User: The target is ribosome-binding factor A from the Parcubacteria group: MRKLGNEPLKINDSPANRRLPKLESLLRSEVGSAMERELELPGGALLTITSVKVLPDLSQTRIGVSILPTEKQDQVFKILISATANLQRIVNRRLKLYRVPRLSFYFDDSLEKADKIDRLLDNLSTK

The starting binder is a nanobody: QVQLVESGGGLVQPGRSLRLSCAASGYNLRYAILAWYRQAPGKQRELVASIDVGGSTYYADSVKGRFTISRDNGKNTVYLQMNSLKPEDTAVYYCNVFGLDYWGQGTQVTVSS

Predicted complex (target, then binder):
């Protein structure tokens, strides 16, 4: 397998690293559920988890989110950031882990880019 | 559209300091987890430091205690303060928006006696 491109290099495998994909999947599910129950988003806004990566030292979970439409991105991201401590508390309670990695959210513009391309393709097809 | 431009590299003697900067345009760094990577000749690119939206940091063991990452959201810029530089720190240093395919062109840091 080639290891090309711009992504961060992975730490070599250890017993903790072999468990990371399972932990990432669990965190994706629990954070998603907590966001759905706890966040009050402005009407018409879509907030999507696009990536969940746990650092090898288990200190942080880095969660990428995309937000549509574009004009609501700042408002929704601020809501998410303001709610992070509450989301962390809920996830800590729901997971019976010795230590749950700290939640770190970041904005991912991949959904915005895909939507823009789809709109351009739709315009070519229908107009 | 998105540009990341690193600066501040150079040739320095061991034990000295350098401060790298990375200025962004076309992307608001306030919402980003920002990272510095480095790549020495013949080596794989490695994560050096990162800082999240709330200011929490991560450092590779090889640089912990010597390097400090920081951000200035008002200037849309991320910094890497590199103290007590060693020859082993010689590399091209890149800034990156974590998890996304946005990279700078890199700045060369050379530590040689």
């Amino acid at each position: 397998m080639r290891k090309l491109g711009n992504e961060p290099l992975k730490i070599n495998d250890s017993p903790a690293n072999r468990r990371l994909p399972k932990l990432e999947s669990l965190l994706r599910s629990e954070v998603g559920s907590a966001m759905e129950r706890e966040l009050e988003l402005p009407g018409g806004a879509l907030l999507t988890i696009t990536s969940v990566k746990v650092l090898p030292d288990l200190s942080q979970t880095r969660i990428g989110v995309s937000i549509l439409p574009t004009e609501k991105q700042d408002q929704v991201f601020k809501i998410l950031i303001s709610a992070t401590a509450n989301l962390q508390r809920i996830v800590n309670r729901r997971l019976k882990l010795y230590r749950v990695p700290r939640l770190s959210f970041y904005f991912d513009d991949s959904l915005e880019k895909a939507d823009k391309i789809d709109r351009l393709l739709d315009n070519l097809s229908t107009k | 559209q998105v540009q990341l431009v690193e600066s501040g590299g150079g040739l320095v003697q061991p034990g000295r300091s350098l401060r790298l900067s990375c200025a962004a345009s076309g992307y608001n760094l306030r919402y980003a987890i920002l990272a510095w990577y480095r790549q020495a000749p013949g080596k794989q690119r490695e994560l050096v430091a990162s800082i999240d939206v709330g200011g929490s940091t991560y450092y590779a063991d090889s640089v912990k205690g010597r390097f400090t990452i920081s951000r200035d959201n008002g200037k849309n810029t991320v910094y890497l303060q590199m103290n007590s530089l060693k020859p082993e720190d010689t590399a091209v240093y890149y800034c990156n928006v974590f998890g996304l395919d946005y990279w700078g062109q890199g700045t060369q840091v050379t530590v040689s006696s």

Where do they meet?

Advisor: Every structure and binding outcome here is a computational prediction, not a measurement. Numbering is sequential along each chain, not by an antibody scheme.

The site spans a helix carrying the target's D74, F77 and I81, and strands carrying R62, R102, S104, Y106 and F107. In the binder's CDR1, R30 and Y31 engage the helix, while I33 lies on the strands. CDR2 reaches both, and CDR3 runs from the strands to the loop around the target's D109. This binder is the first working design, meaning the best so far, which each mutant builds on and is compared with.

User: My colleague thinks T57→N with G99→I binds more poorly. Is that true?

Advisor: Yes, it is predicted to bind far more poorly. The binder's T57 in CDR2 only grazes the target's Q60, and G99 in CDR3 grazes Y106. The mutant has no reliable placement. Isoleucine may restrict a loop that needs glycine's flexibility, but either mutation could be responsible.

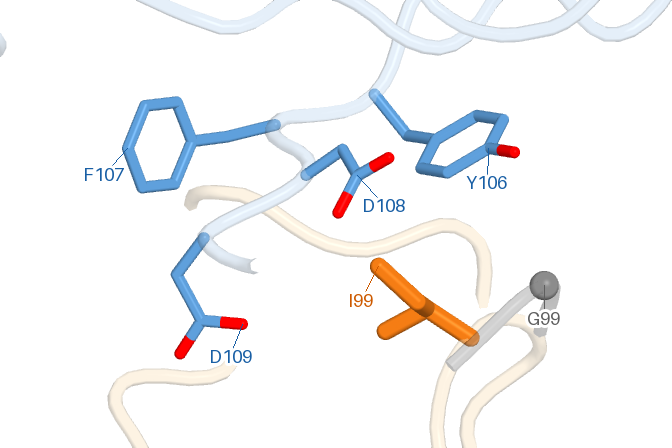
G99→I near the target's Y106, F107, D108 and D109, with the old side chain gray, the new one orange and target residues blue. Each close-up shows one of several predicted models, with close polar atoms joined by dashes; the discussion ignores those that don't recur across predictions.

User: How does D101→L stack up?

Advisor: Far behind in predicted binding. The binder's D101 in CDR3 has no lasting target contact, yet leucine leaves the pose uncertain. Contacts don't explain this; the aspartate may help shape the loop.

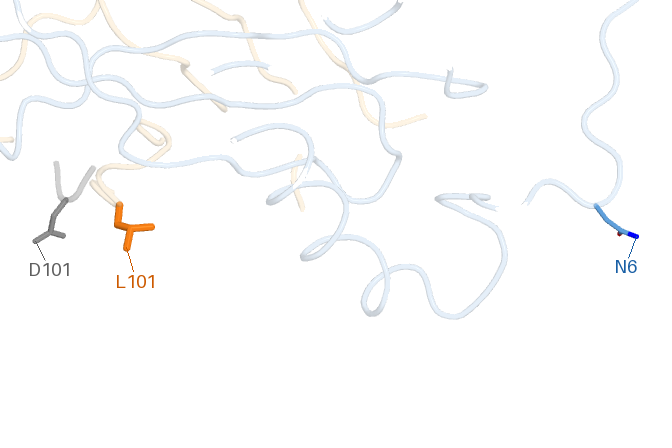
D101→L with the target's N6.

User: Does Y31→R with I33→E do anything to binding?

Advisor: Yes, it greatly weakens predicted binding. The binder's Y31 hydrogen-bonds to the target's D74, packs against D74, F77 and F107, and pairs backbones with F107. I33 rests on the target's R62 and Y106. No convincing pose remains, although the new charges might seem to complement D74 and R62. Nonpolar packing may matter more here.

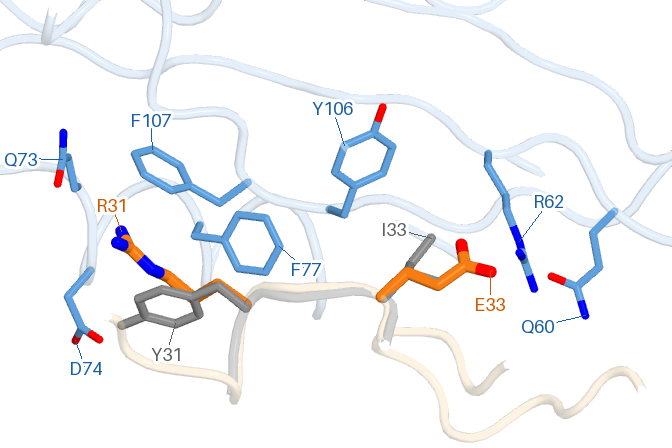
Y31→R and I33→E laid onto the earlier pose, among the target's R62, D74, F77, Y106 and F107.

User: Does R30→I with F98→R outperform the working design?

Advisor: No, it is predicted to underperform badly. The binder's R30 forms a salt bridge with the target's D74, and F98 in CDR3 lies against R62 and Y106. The mutant finds no dependable pose, plausibly because it removes that bridge and brings a positive charge toward R62.

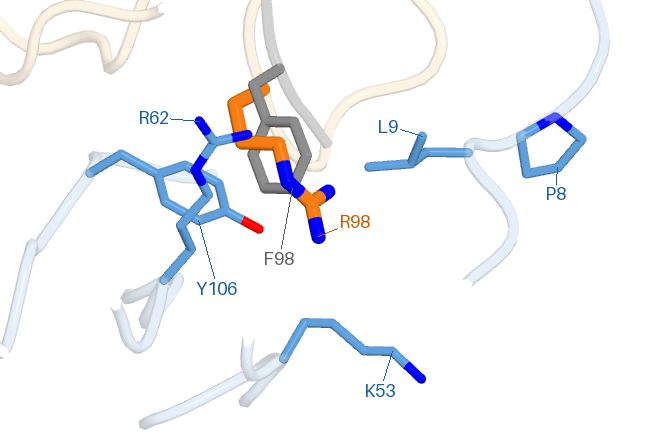
F98→R near the target's K53, R62 and Y106.

User: Is my colleague right that Y31→H with F98→M binds less well?

Advisor: Yes, predicted binding is weaker. The binder's H31 keeps the backbone bond to the target's F107 and still touches D74 and F77, but loses the D74 hydrogen bond and F107 packing. M98 keeps the target's R62 but not Y106. Both replacements seem to cover less surface than the original rings.

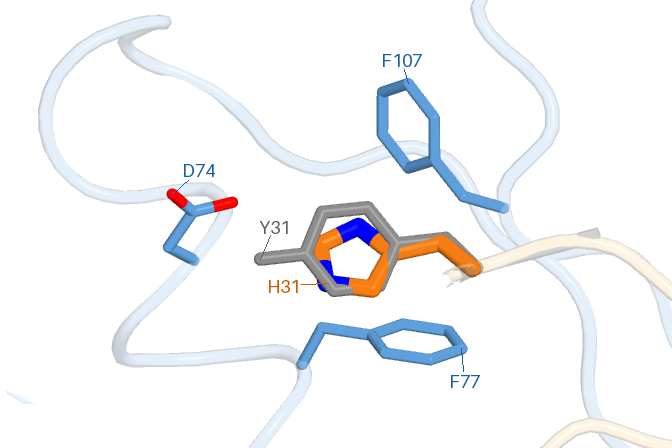
Y31→H beside the target's D74, F77 and F107.

User: Where does Y31→I with S56→N stand?

Advisor: Far behind, as modelled. The binder's I31 retains the target's F77 and F107 but loses D74. In CDR2, N56 leans on the target's R102, where serine made a hydrogen bond. The binder's F98 gains contact with the target's K53, while Y102 loses its bond to D109. The lost polar contacts may together explain the drop.

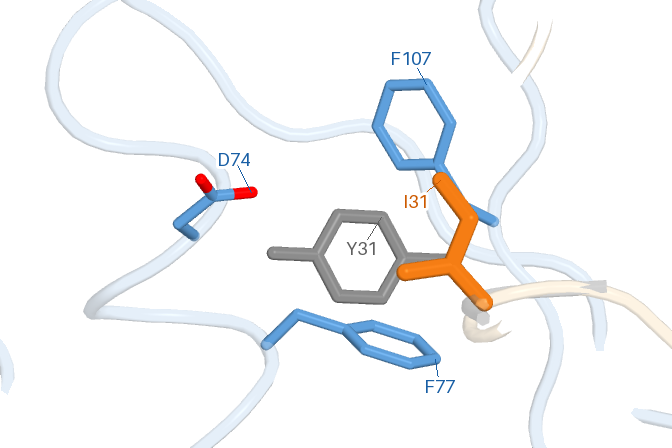
Y31→I beside the target's D74, F77 and F107.

User: Does R30→K with S56→Y affect binding?

Advisor: Yes, it strengthens predicted binding, and this becomes the working design. The binder's K30 keeps the salt bridge to the target's D74 without arginine's closeness to the positive K78. Y56 trades serine's hydrogen bond for packing against the target's Q60 and R102. Less repulsion and a broad ring against long side chains could both help.

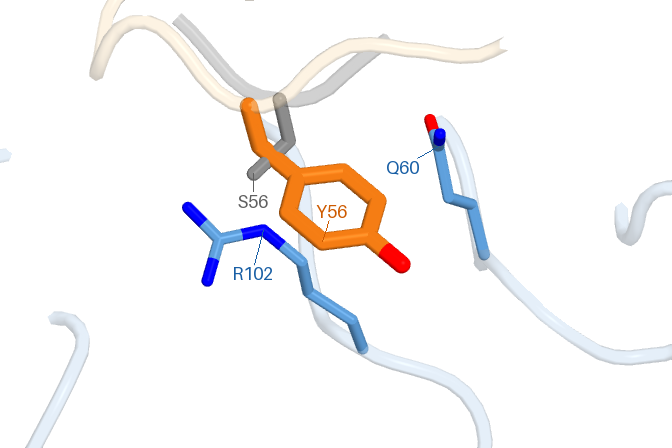
S56→Y with the target's Q60 and R102.

User: Does G99→N beat that design?

Advisor: No, it is predicted to bind less well. The binder's N99 packs against and hydrogen-bonds to the target's Y106, which glycine only brushed, but Y56 loses the target's Q60. The new bond may not repay the cost of replacing a flexible glycine.

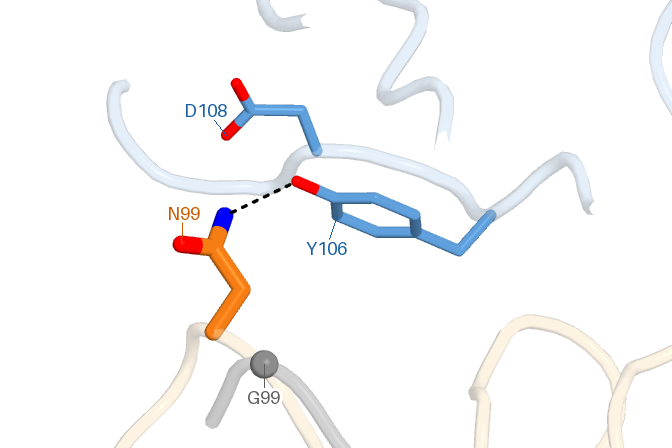
G99→N near the target's Y106 and D108.

User: My colleague expects poorer binding from I33→P. Is that so?

Advisor: Yes, far poorer in the prediction. The binder's I33 covers the target's R62, S104 and Y106; proline reaches only Y106. The binder's D52 also loses the target's S104, and Y31 stops packing on D74. New contacts with the target's Q73, L55 and Y106 apparently don't compensate. Isoleucine seems to help seat its neighbours.

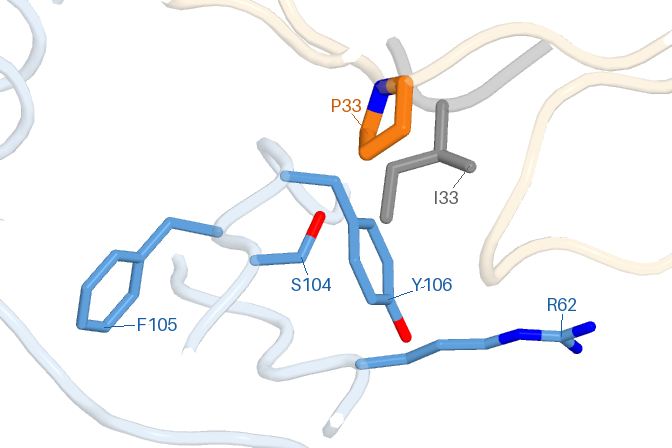
I33→P by the target's R62, S104 and Y106.

User: How does I33→N with L100→E compare?

Advisor: It falls far behind in predicted binding, with no trustworthy pose. Asparagine makes the binder's packing residue at 33 polar, and glutamate puts a negative charge where L100 in CDR3 touched the target's acidic D108. Either could be costly.

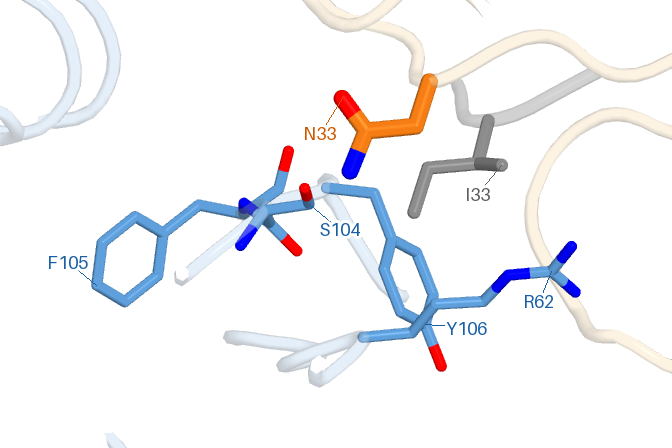
I33→N by the target's R62, S104 and Y106.

User: Does K30→R with I33→V make any difference?

Advisor: Yes, predicted binding weakens sharply. The binder's R30 fails to keep lysine's salt bridge with the target's D74. The shorter V33 holds the target's R62 and Y106 but misses S104. Both swaps are conservative, and their effects can't be separated here.

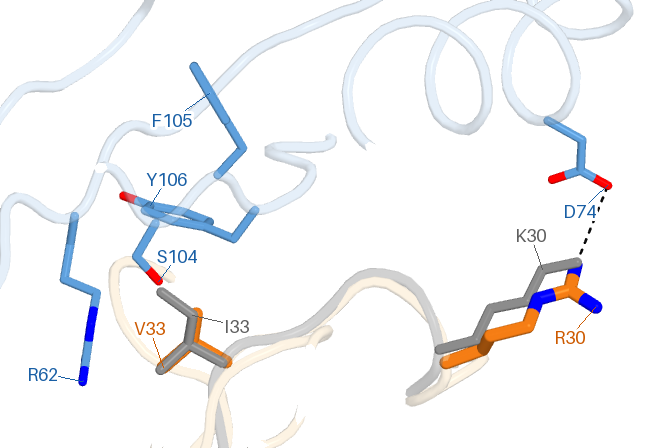
I33→V and K30→R with the target's R62, D74, S104 and Y106.

User: Does Y31→I with S50→G do better than the working design?

Advisor: No, it is predicted to do much worse, and its placement is unresolved. Isoleucine lacks the ring and hydroxyl that the binder's Y31 sets against the target's helix. Glycine removes the CDR2 hydroxyl that bonds to the target's R62. Both losses may contribute.

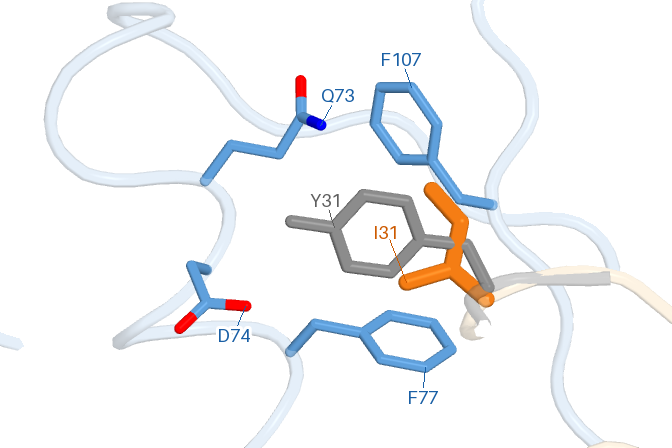
Y31→I laid onto the earlier pose, beside the target's Q73, D74, F77 and F107.

User: Does Y31→D with Y56→V bind more poorly, as my colleague suspects?

Advisor: Yes, the predicted loss is large. The binder adopts another pose, with D31 skimming the target's L20 and K22, and V56 skimming the target's P56. Removing both rings and offering an acid to the target's D74 probably undermines the original fit.

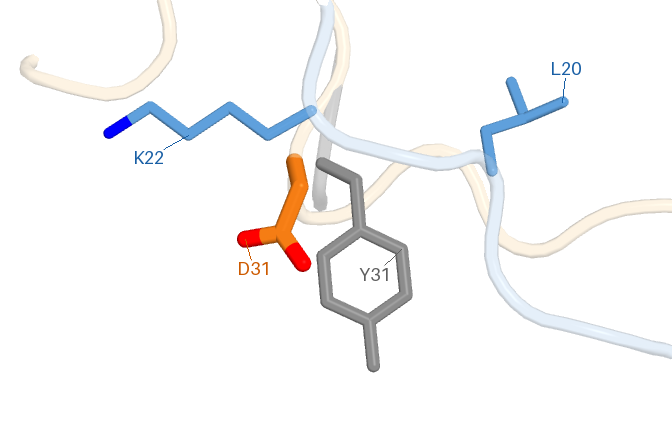
Y31→D near the target's L20 and K22, with the old binder laid onto the new pose.

User: How does G54→L with L100→T measure up?

Advisor: It comes out ahead in predicted binding and becomes the working design. In CDR2, L54 just reaches the target's I81, where glycine had no steady contact. T100 gives up leucine's contact with the target's D108. The binder's Y27, I33 and Y56 also lose contacts with the target's F107, S104 and Q60, respectively. The contacts don't readily explain the gain.

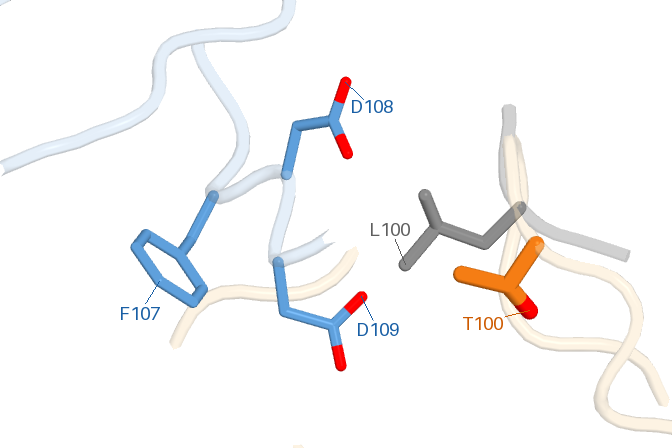
L100→T near the target's F107, D108 and D109.

User: Does L54→Y change binding at all?

Advisor: Not really; it is predicted to be neutral, so leucine stays. Tyrosine packs against the target's I81, T84 and S104 and hydrogen-bonds to T84. However, the binder's V53 shifts from the target's F77 to Y106, which may offset those gains.

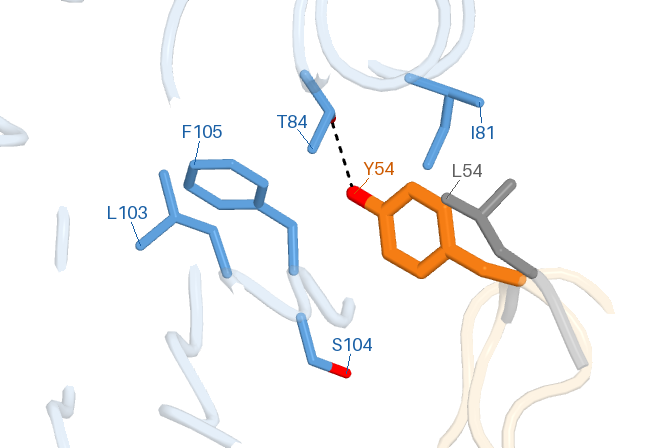
L54→Y among the target's I81, T84 and S104.

User: Does Y27→W with F98→L outperform the working design?

Advisor: No, its predicted binding is far weaker. In CDR1, W27 packs against the target's F107, which tyrosine now only grazes, and L98 still touches R62 and Y106. But the pose shifts: the binder's Y102 loses its bond to the target's K113, while I33 gains S104 and L54 gains T84. These contacts hardly account for so large a drop.

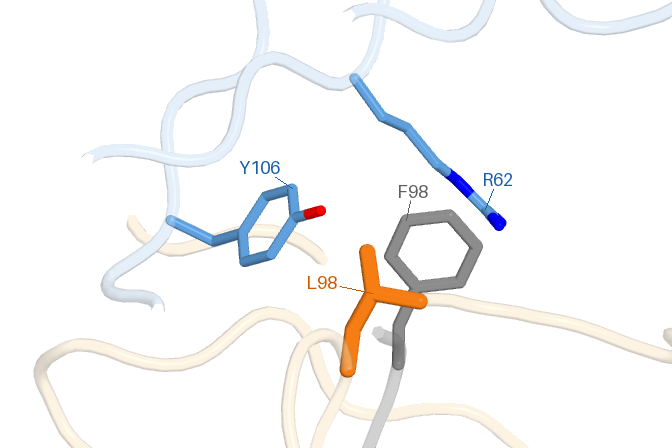
F98→L against the target's R62 and Y106.

User: My colleague says Y31→F with Y56→R is a poorer binder. True?

Advisor: Yes, according to the prediction. The binder's F31 packs against the target's D74, F77 and F107 and keeps the backbone pairing, but has no hydroxyl for D74. R56 bonds to the backbone of the target's L103, yet sets a positive charge against R102. The missing hydroxyl, the repulsion or both may be responsible.

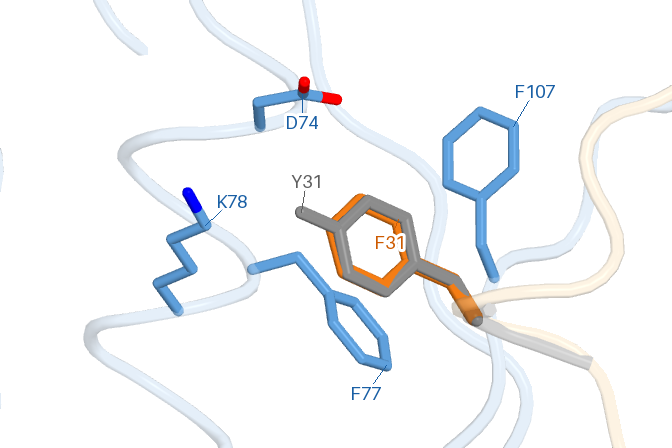
Y31→F beside the target's D74, F77, K78 and F107.

User: How does K30→R with L54→R fare?

Advisor: Roughly level in predicted binding, so the working design stands. The binder's K30 here sits near the target's positive K78, whereas R30 has no stable contact. R54 lies against the target's T84 instead of brushing I81. This tolerance hints that I33→V caused the earlier drop with K30→R, although the background differs.

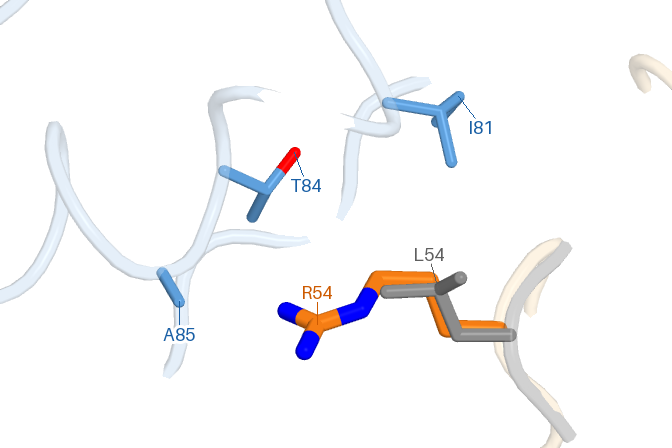
L54→R near the target's I81, T84 and A85.

User: Does A32→Q do anything to binding?

Advisor: Yes, it strengthens predicted binding and is carried forward. Alanine has no steady target contact, but glutamine hydrogen-bonds to the backbone of the target's F107, and the binder's L54 now packs against T84. The longer polar side chain probably reinforces the neighbouring backbone pairing between the binder's Y31 and that same strand.

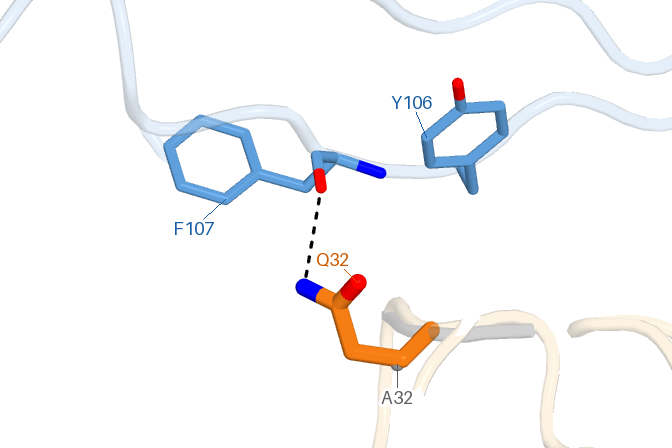
A32→Q beside the target's Y106 and F107.

User: Which design is best overall?

Advisor: That one, combining R30→K, A32→Q, G54→L, S56→Y and L100→T. It is predicted to bind far better than the start, with a confidently modelled interface.

Its sequence is: QVQLVESGGGLVQPGRSLRLSCAASGYNLKYQILAWYRQAPGKQRELVASIDVLGYTYYADSVKGRFTISRDNGKNTVYLQMNSLKPEDTAVYYCNVFGTDYWGQGTQVTVSS

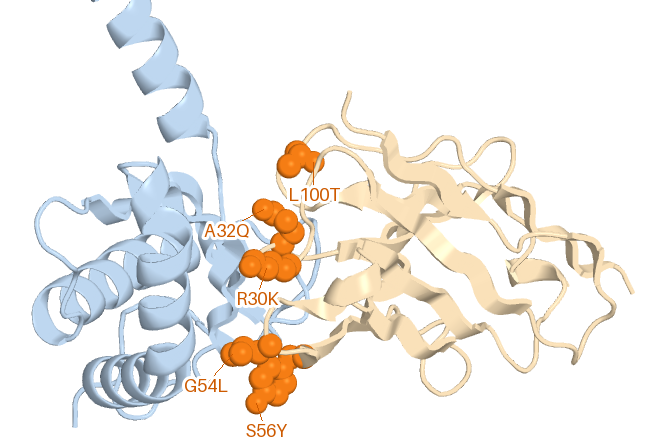
The final complex, with the target pale blue, the binder pale orange and side chains that differ from the start as orange spheres.

User: What does this target want from a binder?

Advisor: The predictions favor a CDR1 that joins the target's helix and strands. Tyrosine at binder position 31 supplies a ring for the target's F77, a hydroxyl for D74 and backbone pairing with F107. Glutamine at 32 adds a bond to that backbone, and lysine at 30 can bridge to D74. The target's R62 and Y106 suit isoleucine at 33 and phenylalanine at 98.

In CDR2, the favored design keeps S50 and D52 as polar partners for the target's R62 and S104, and V53 against F77 and I81. Tyrosines at 56 and 58 cover the target's R102 and L55. Binder position 54 is permissive, accepting leucine, tyrosine or arginine.

The predictions discourage replacing the binder's Y31, I33 or F98, though most of that evidence comes from paired mutations. They also argue against placing like charges by the target's D74, R62 or R102, and for keeping the binder's G99 and D101, which may support CDR3 despite making little contact. Extra contacts alone don't guarantee better predicted binding.